User: The target is glutathione S-transferase from Petrosaviidae: MADVMLLDFWASPFGQRCRIALAEKGVAYEYSEQNLEQKSELLLRSNPVHKKIPVLLHGGRPVCESLIILTYIDEAWPEMMPLLPRDPYARAQARFWANYIDNKVYTMEPRFIKTTEKRTKPCRFNVPQS

The starting minibinder is: DDDDDDSFLMRMSMKKLFLIVAGTHISHLLFVLTMFSMAYYDSDDDDDHKHYEKILKRLLRKLKRILKEVKKPMKAYDKFVDEAIDDDDDDDD

Predicted starting complex, target first:
């Protein structure tokens, strides 16, 4: 039952995409809210390179990076509601456009974050970056 | 029965990853707009109001731009899905 755990932060769109994918697959999982100001030992061990959420733990084995996690979820639970097509070229096209939007948003987010940090403390709602 | 399900799943799977990724970005931007709107109404300071208004205008421009940027991939997906469905008709032979 608790073979799947998601290390996450409630306001993260990157974590949200993992939550949606797990829900679409009907996969039961344990949700583990992380304190990004005092990162847990579990998070630091599970993603030692970037030390960021989301991290999917499947049988205790970590999968990092939200787009990689989405692909993993589709492959690990292939029976229900595929997130990607079977055809390799179609899969490449689907991944290309997902990455296209991430890159467009990433370009906007750094500039936006810097502006808001200067003017307001409540804007410490940082979007975790991969 | 299962044949129709495979065609439907193919059409849905072509777009699903993109819709999840784009949808969560749009949702997050709406959340941030809400947070700054609340900060605006919670403040009594005219300088804060000018600051938050500038941020809100930038966020709205970014939202409009993302919605426009979504159109191109959606059109490409629709065209690709149509072509893939036509090719899959050969599997019934």
């Amino acid at each position: 039952m608790a073979d799947v755990m998601l290390l996450d932060f409630w306001a993260s769109p990157f974590g949200q995409r993992c939550r949606i994918a797990l829900a679409e697959k009907g996969v039961a999982y344990e949700y583990s809210e992380q304190n990004l100001e005092q990162k847990s030992e579990l998070l630091l061990r599970s993603n030692p390179v970037h030390k960021k959420i989301p991290v999917l733990l499947h049988g205790g084995r970590p999968v990092c990076e939200s787009l990689i996690i989405l692909t993993y979820i589709d492959e690990a639970w292939p029976e229900m509601m595929p997130l990607l097509p079977r055809d390799p070229y179609a899969r490449a096209q689907a991944r290309f456009w997902a990455n296209y939007i991430d890159n467009k948003v990433y370009t906007m987010e750094p500039r936006f974050i810097k502006t808001t940090e200067k003017r307001t403390k409540p804007c410490r709602f940082n979007v975790p970056q991969s | 029965d299962d044949d129709d399900d495979d065609s439907f799943l193919m059409r849905m799977s072509m777009k699903k990853l993109f819709l999840i990724v784009a949808g969560t970005h749009i949702s997050h931007l709406l959340f941030v707009l809400t947070m700054f709107s609340m900060a605006y109404y919670d403040s009594d300071d005219d300088d804060d109001h000018k600051h938050y208004e500038k941020i809100l205008k930038r966020l709205l421009r970014k939202l409009k731009r993302i919605l426009k940027e979504v159109k191109k991939p959606m059109k490409a997906y629709d065209k690709f899905v149509d072509e893939a469905i036509d090719d899959d008709d050969d599997d019934d032979d």

Model: All structures and binding outcomes discussed here are computational predictions, not measurements.

User: With the starting design as the template, what do F18E and Y77F do?

Model: They make a poorer predicted binder. In the binder's first helix, F18 lies against target W97 and I101, while E18 keeps only W97. In its second helix, Y77 also touches W97, but F77 has no stable partner. A charge probably suits this hydrophobic patch badly, though the candidate doesn't separate the two mutations.

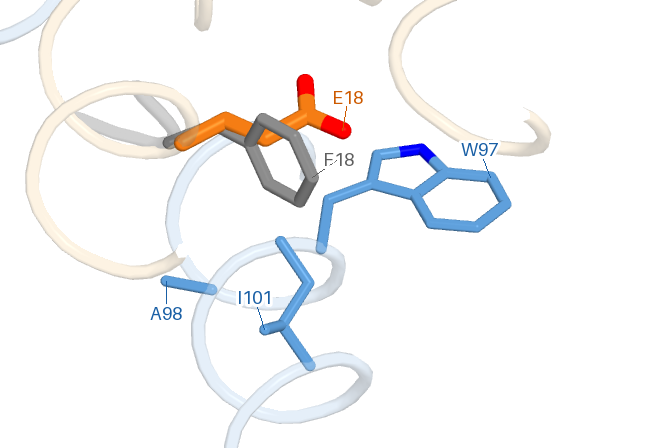
F18E beside target W97, A98 and I101, with the old side chain gray, the new one orange and target residues blue. Dashes in these pictures mark polar contacts in a single prediction; a bond that most other predictions lack is treated as absent in the text.

User: What about M14A with V21I?

Model: This candidate is also a poorer predicted binder. Binder M14 rests on target P85 and A90, whereas alanine only grazes P85 and A94. I21 keeps target R17 and trades D102 for L67 and I101. Losing methionine's reach may hurt, or the bulkier isoleucine may disturb the fit.

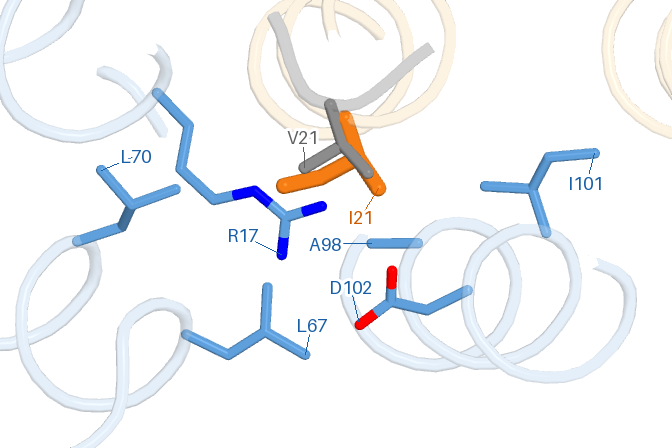
V21I among target R17, L67, I101 and D102.

User: How do H25F and V70F fare?

Model: The result is a poorer predicted binder than the template. Binder H25 hydrogen bonds to target R17 and D102; phenylalanine fills the same site but cannot make those bonds. F70 gains contact with target I101 and V105, while binder E69 loses its bond to target Y100. The added packing may not repay the lost polar interactions.

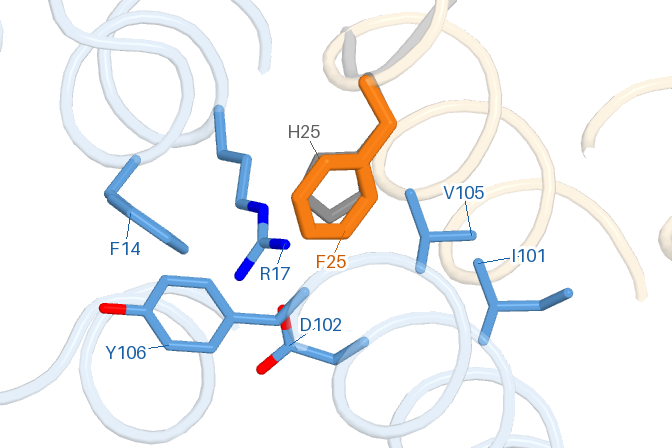
H25F near target F14, R17, D102 and V105.

User: And K16I with P73F?

Model: Predicted binding is about the same, so the template stays. Binder I16 retains target L83 but gives up lysine's salt bridge to E24. F73 keeps target W97 and loses Y100. The salt bridge seems dispensable, at least in this pairing.

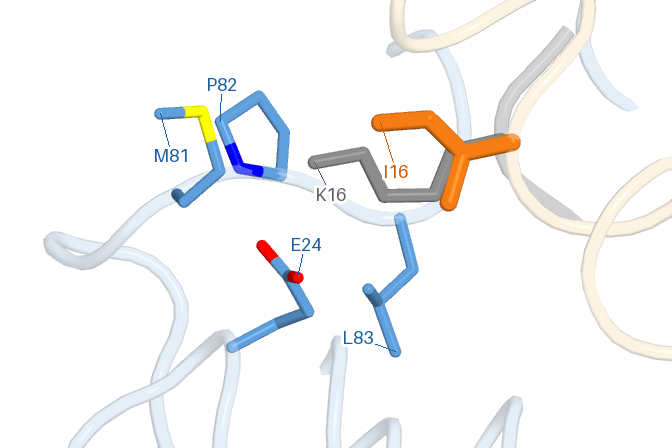
K16I next to target E24 and L83.

User: What happens with L17V and F80N?

Model: Together they give a far poorer predicted binder. Binder L17 reaches target L70, L84, R95 and A98, and its backbone hydrogen bonds to that of L83. The shorter valine touches only L83 and L84, without the bond. N80 loses the ring's contacts with target Y89, A90 and Q93. Either loss of hydrophobic packing could be responsible.

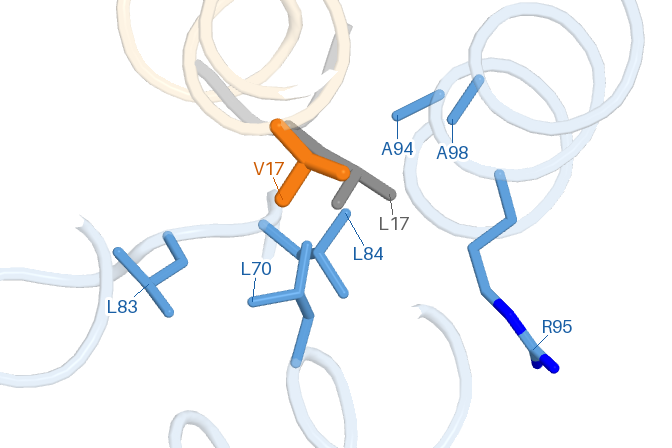
L17V among target L70, L83, L84 and A98.

User: What does H28Y do alone?

Model: It leaves a comparable predicted binder. Tyrosine still leans on target P13 but lacks histidine's hydrogen bond to the backbone of target A11, which suggests that this bond contributes little.

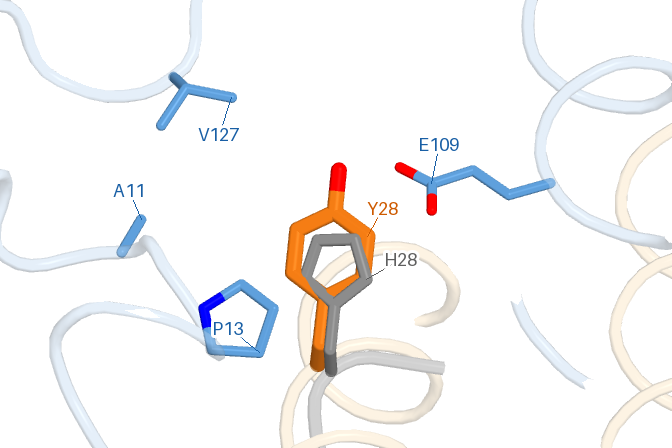
H28Y beside target A11 and P13.

User: And T24H?

Model: This candidate is a much poorer predicted binder. Binder T24 nestles against target P13, Q16 and R17. With histidine, the binder cannot be placed reliably, so its new contacts are unknown. The ring is plausibly too large for the space that threonine occupies.

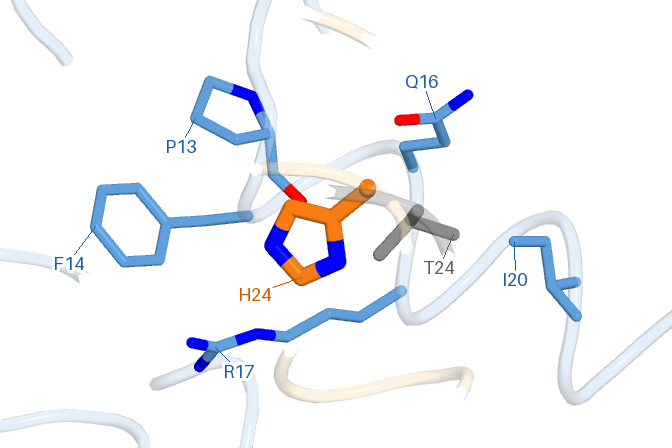
T24H near target P13, Q16 and R17.

User: How does E69Q compare?

Model: It is neither a better nor a poorer predicted binder. Like glutamate, binder Q69 hydrogen bonds to target Y100 and lies along K104, so the negative charge appears unnecessary.

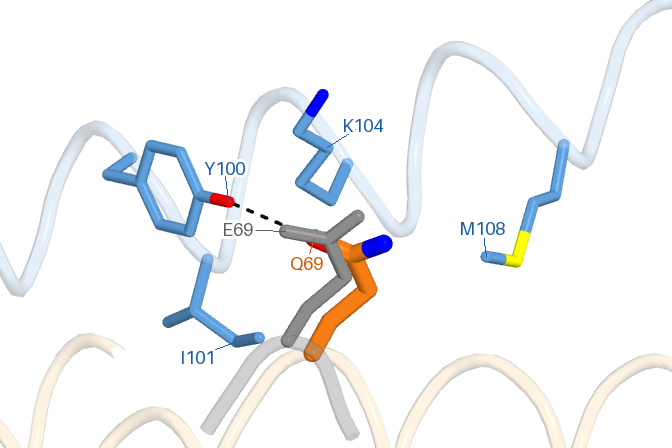
E69Q beside target Y100 and K104.

User: What comes of I20V with A22E?

Model: A far poorer predicted binder results. In the template, binder I20 meets target R17 and I20, and binder A22 just brushes target I101. The candidate has no trustworthy modelled placement. A shorter side chain at 20 or a charge near I101 could each be to blame.

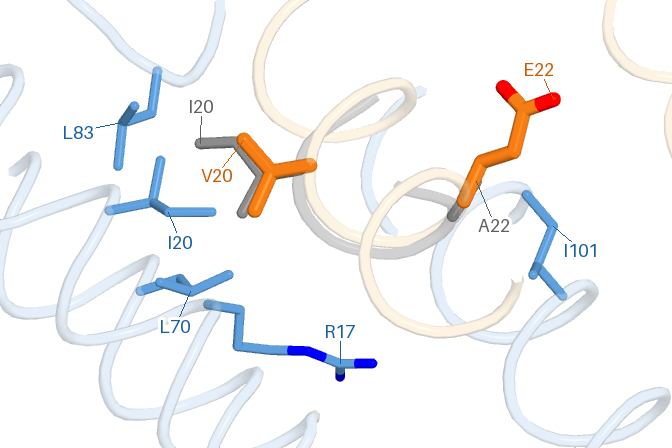
I20V and A22E with target R17, I20 and I101.

User: What about I20Y?

Model: Tyrosine makes a poorer predicted binder. It keeps target I20, adds A21 and L83, and hydrogen bonds to E24, but loses R17. Binder S13 also parts from target P82. The large ring may unsettle the helix's fit despite its new contacts.

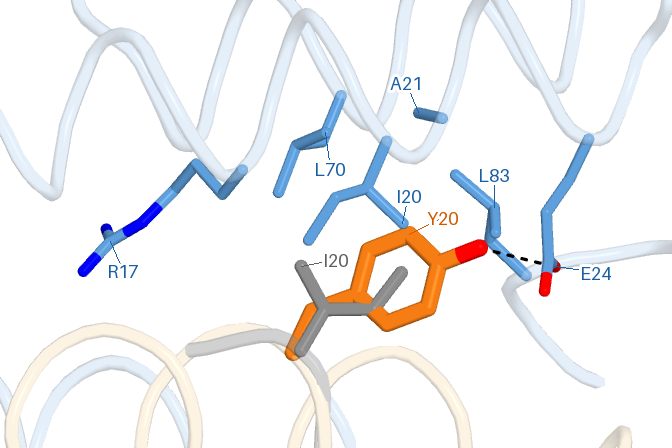
I20Y among target R17, I20, A21, E24 and L83.

User: How do L17M and A84I fare?

Model: This candidate is a better predicted binder and becomes the template. Binder M17 keeps target L70, L84 and A98 and the backbone bond to L83, though not R95. Binder A22 now settles against target I101. Position 84 of the binder has no lasting target contact before or after. Flexible methionine may fit the pocket better, but an indirect effect of I84 cannot be excluded.

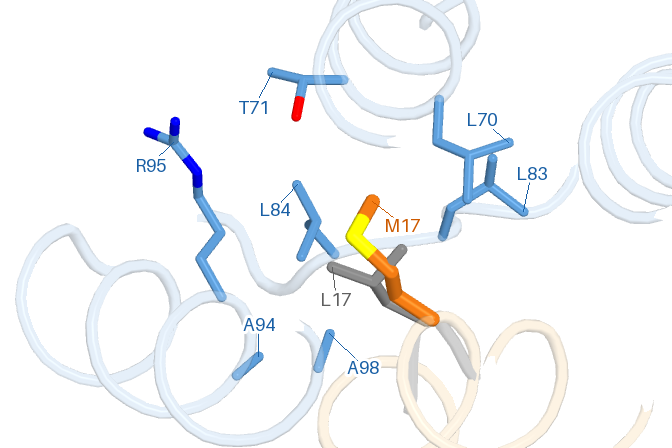
L17M among target L70, L83, L84 and A98.

User: What does K62E do on this template?

Model: Predicted binding hardly changes. Binder K62 touches target M108 and forms a salt bridge with E109, while E62 meets Y106 instead. Binder R65 gains a hydrogen bond to the backbone of target K104, which may compensate.

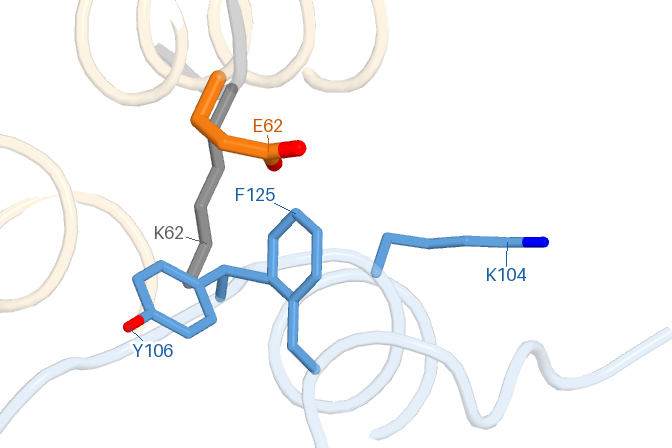
K62E near target K104, Y106 and F125, with the old binder laid onto the new pose.

User: And Y77F by itself?

Model: It gives a better predicted binder, so F77 joins M17 and I84 in the template. Here binder Y77 touches target A94 and W97 and hydrogen bonds to the A94 backbone; F77 keeps only W97. Those contacts don't explain the gain. The earlier setback with F18E may have come from the glutamate, although the template also differed.

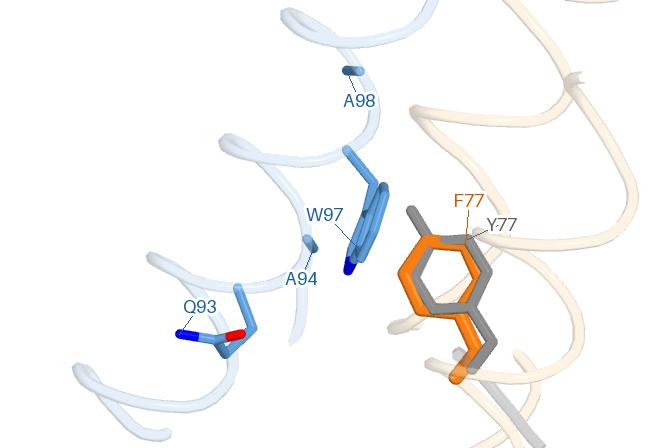
Y77F beside target A94 and W97.

User: What about D88L?

Model: The candidate is an equivalent predicted binder. Neither aspartate nor leucine engages the target steadily from this position in the binder's acidic end.

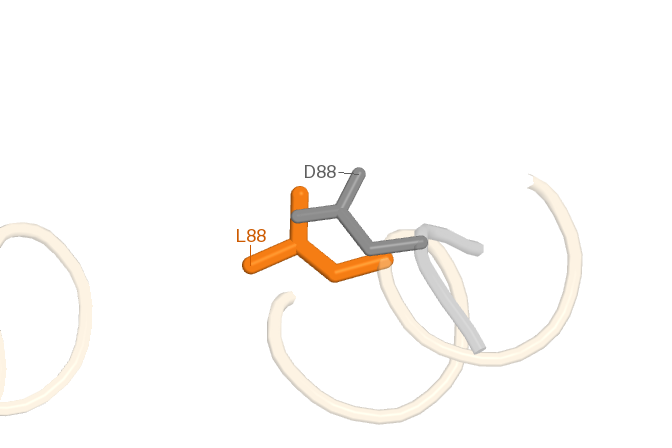
D88L, with no target residue close enough to draw.

User: How does H28Y do alongside F36Y?

Model: Predicted binding stays level with the template. Binder Y28 keeps target P13 and adds F112. Binder F36 only skims F112, while Y36 hydrogen bonds to the side chain and backbone of target T116. These additions bring no clear benefit, and neither mutation is kept.

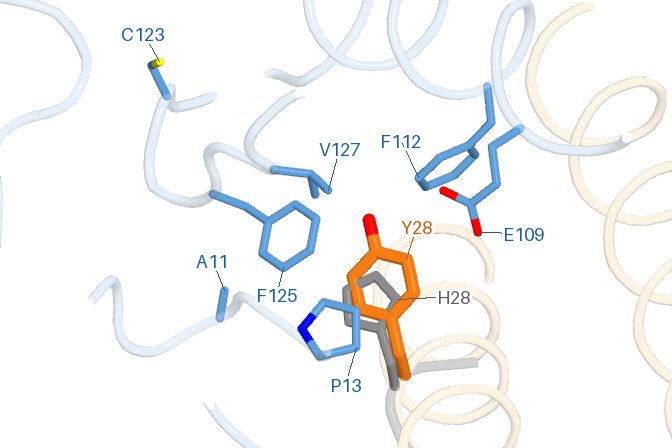
H28Y near target P13, F112 and F125.

User: What happens with F18N and E69L?

Model: They produce a far poorer predicted binder. Binder N18 bonds to the backbone of target A94 but abandons W97 and I101, and L69 loses target Y100 and K104. The binder shifts, drawing its S13 and M14 away from target P85. As with F18E, losing the ring is a plausible cause, but neither candidate isolates it.

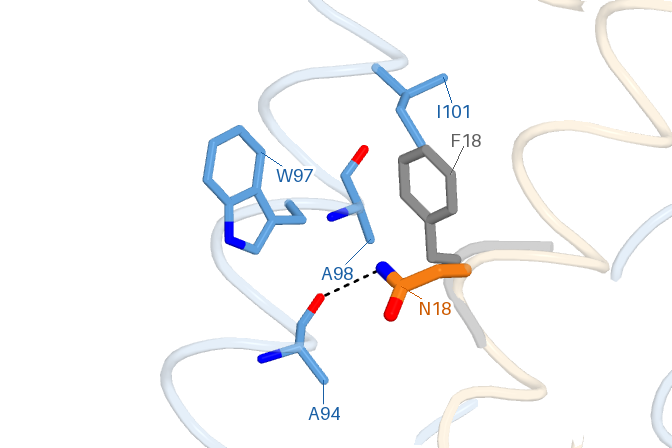
F18N beside target A94, W97 and I101.

User: And R58E?

Model: It makes a similar predicted binder, and the template stands. Binder R58 sits near the likewise positive target R111, which E58 scarcely reaches. Removing that apparent repulsion achieves little, perhaps because water screens the charges.

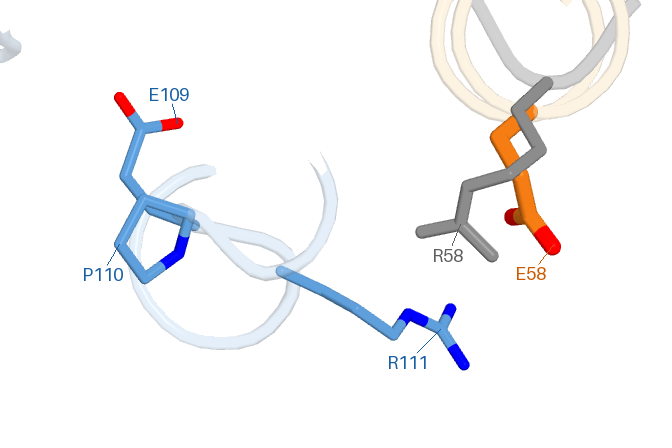
R58E near target E109, P110 and R111.

User: What about H28Y with K62W?

Model: Predicted binding is again essentially unchanged. Binder Y28 stays on target P13. W62 keeps target M108 and E109 and adds F112, but loses the hydrogen bond that lysine makes to the E109 backbone in this template. The gain and loss may cancel.

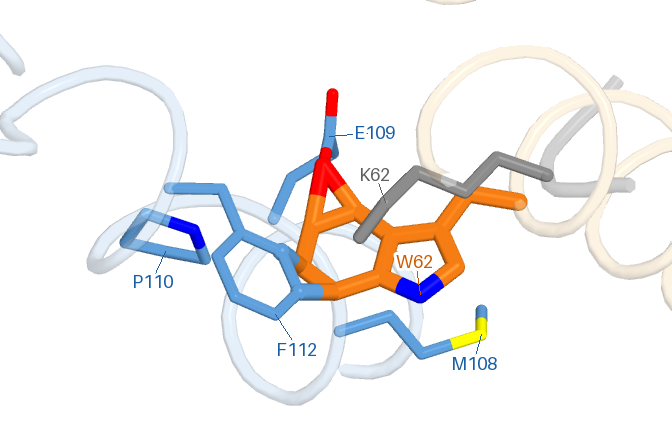
K62W beside target M108, E109 and F112.

User: Which design is best overall?

Model: The template carrying L17M, Y77F and A84I is best, and it is a far better predicted binder than the start. Its sequence is: DDDDDDSFLMRMSMKKMFLIVAGTHISHLLFVLTMFSMAYYDSDDDDDHKHYEKILKRLLRKLKRILKEVKKPMKAFDKFVDEIIDDDDDDDD

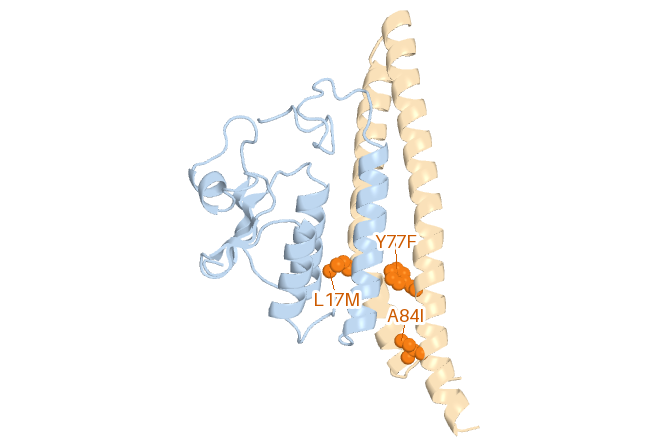
The whole final complex, with the target pale blue, the binder pale orange and the side chains from L17M, Y77F and A84I as orange spheres.

User: What does this target want from a binder?

Model: The predictions favor a closely fitted, largely hydrophobic first helix. Binder M17 fills the pocket of target L70, L84 and A98, F18 covers target W97 and I101, and M14 reaches target P85 and A90. Around target R17, they favor isoleucine at binder position 20, a small residue such as threonine at 24, and a hydrogen-bonding histidine at 25. On the second helix, they favor phenylalanine at 77 against target W97 and at 80 against target Y89, A90 and Q93. Single mutations support the preferences at 20, 24 and 77; the others are inferred from pairs.

The predictions argue against large rings at binder positions 20 and 24 and, less certainly, against shortening 14 or 17, putting polar residues at 18 or 80, or placing a charge at 22. The substitutions at binder positions 28, 36, 58, 62 and 88 make little difference, so extra contacts there seem to matter less than preserving the central fit.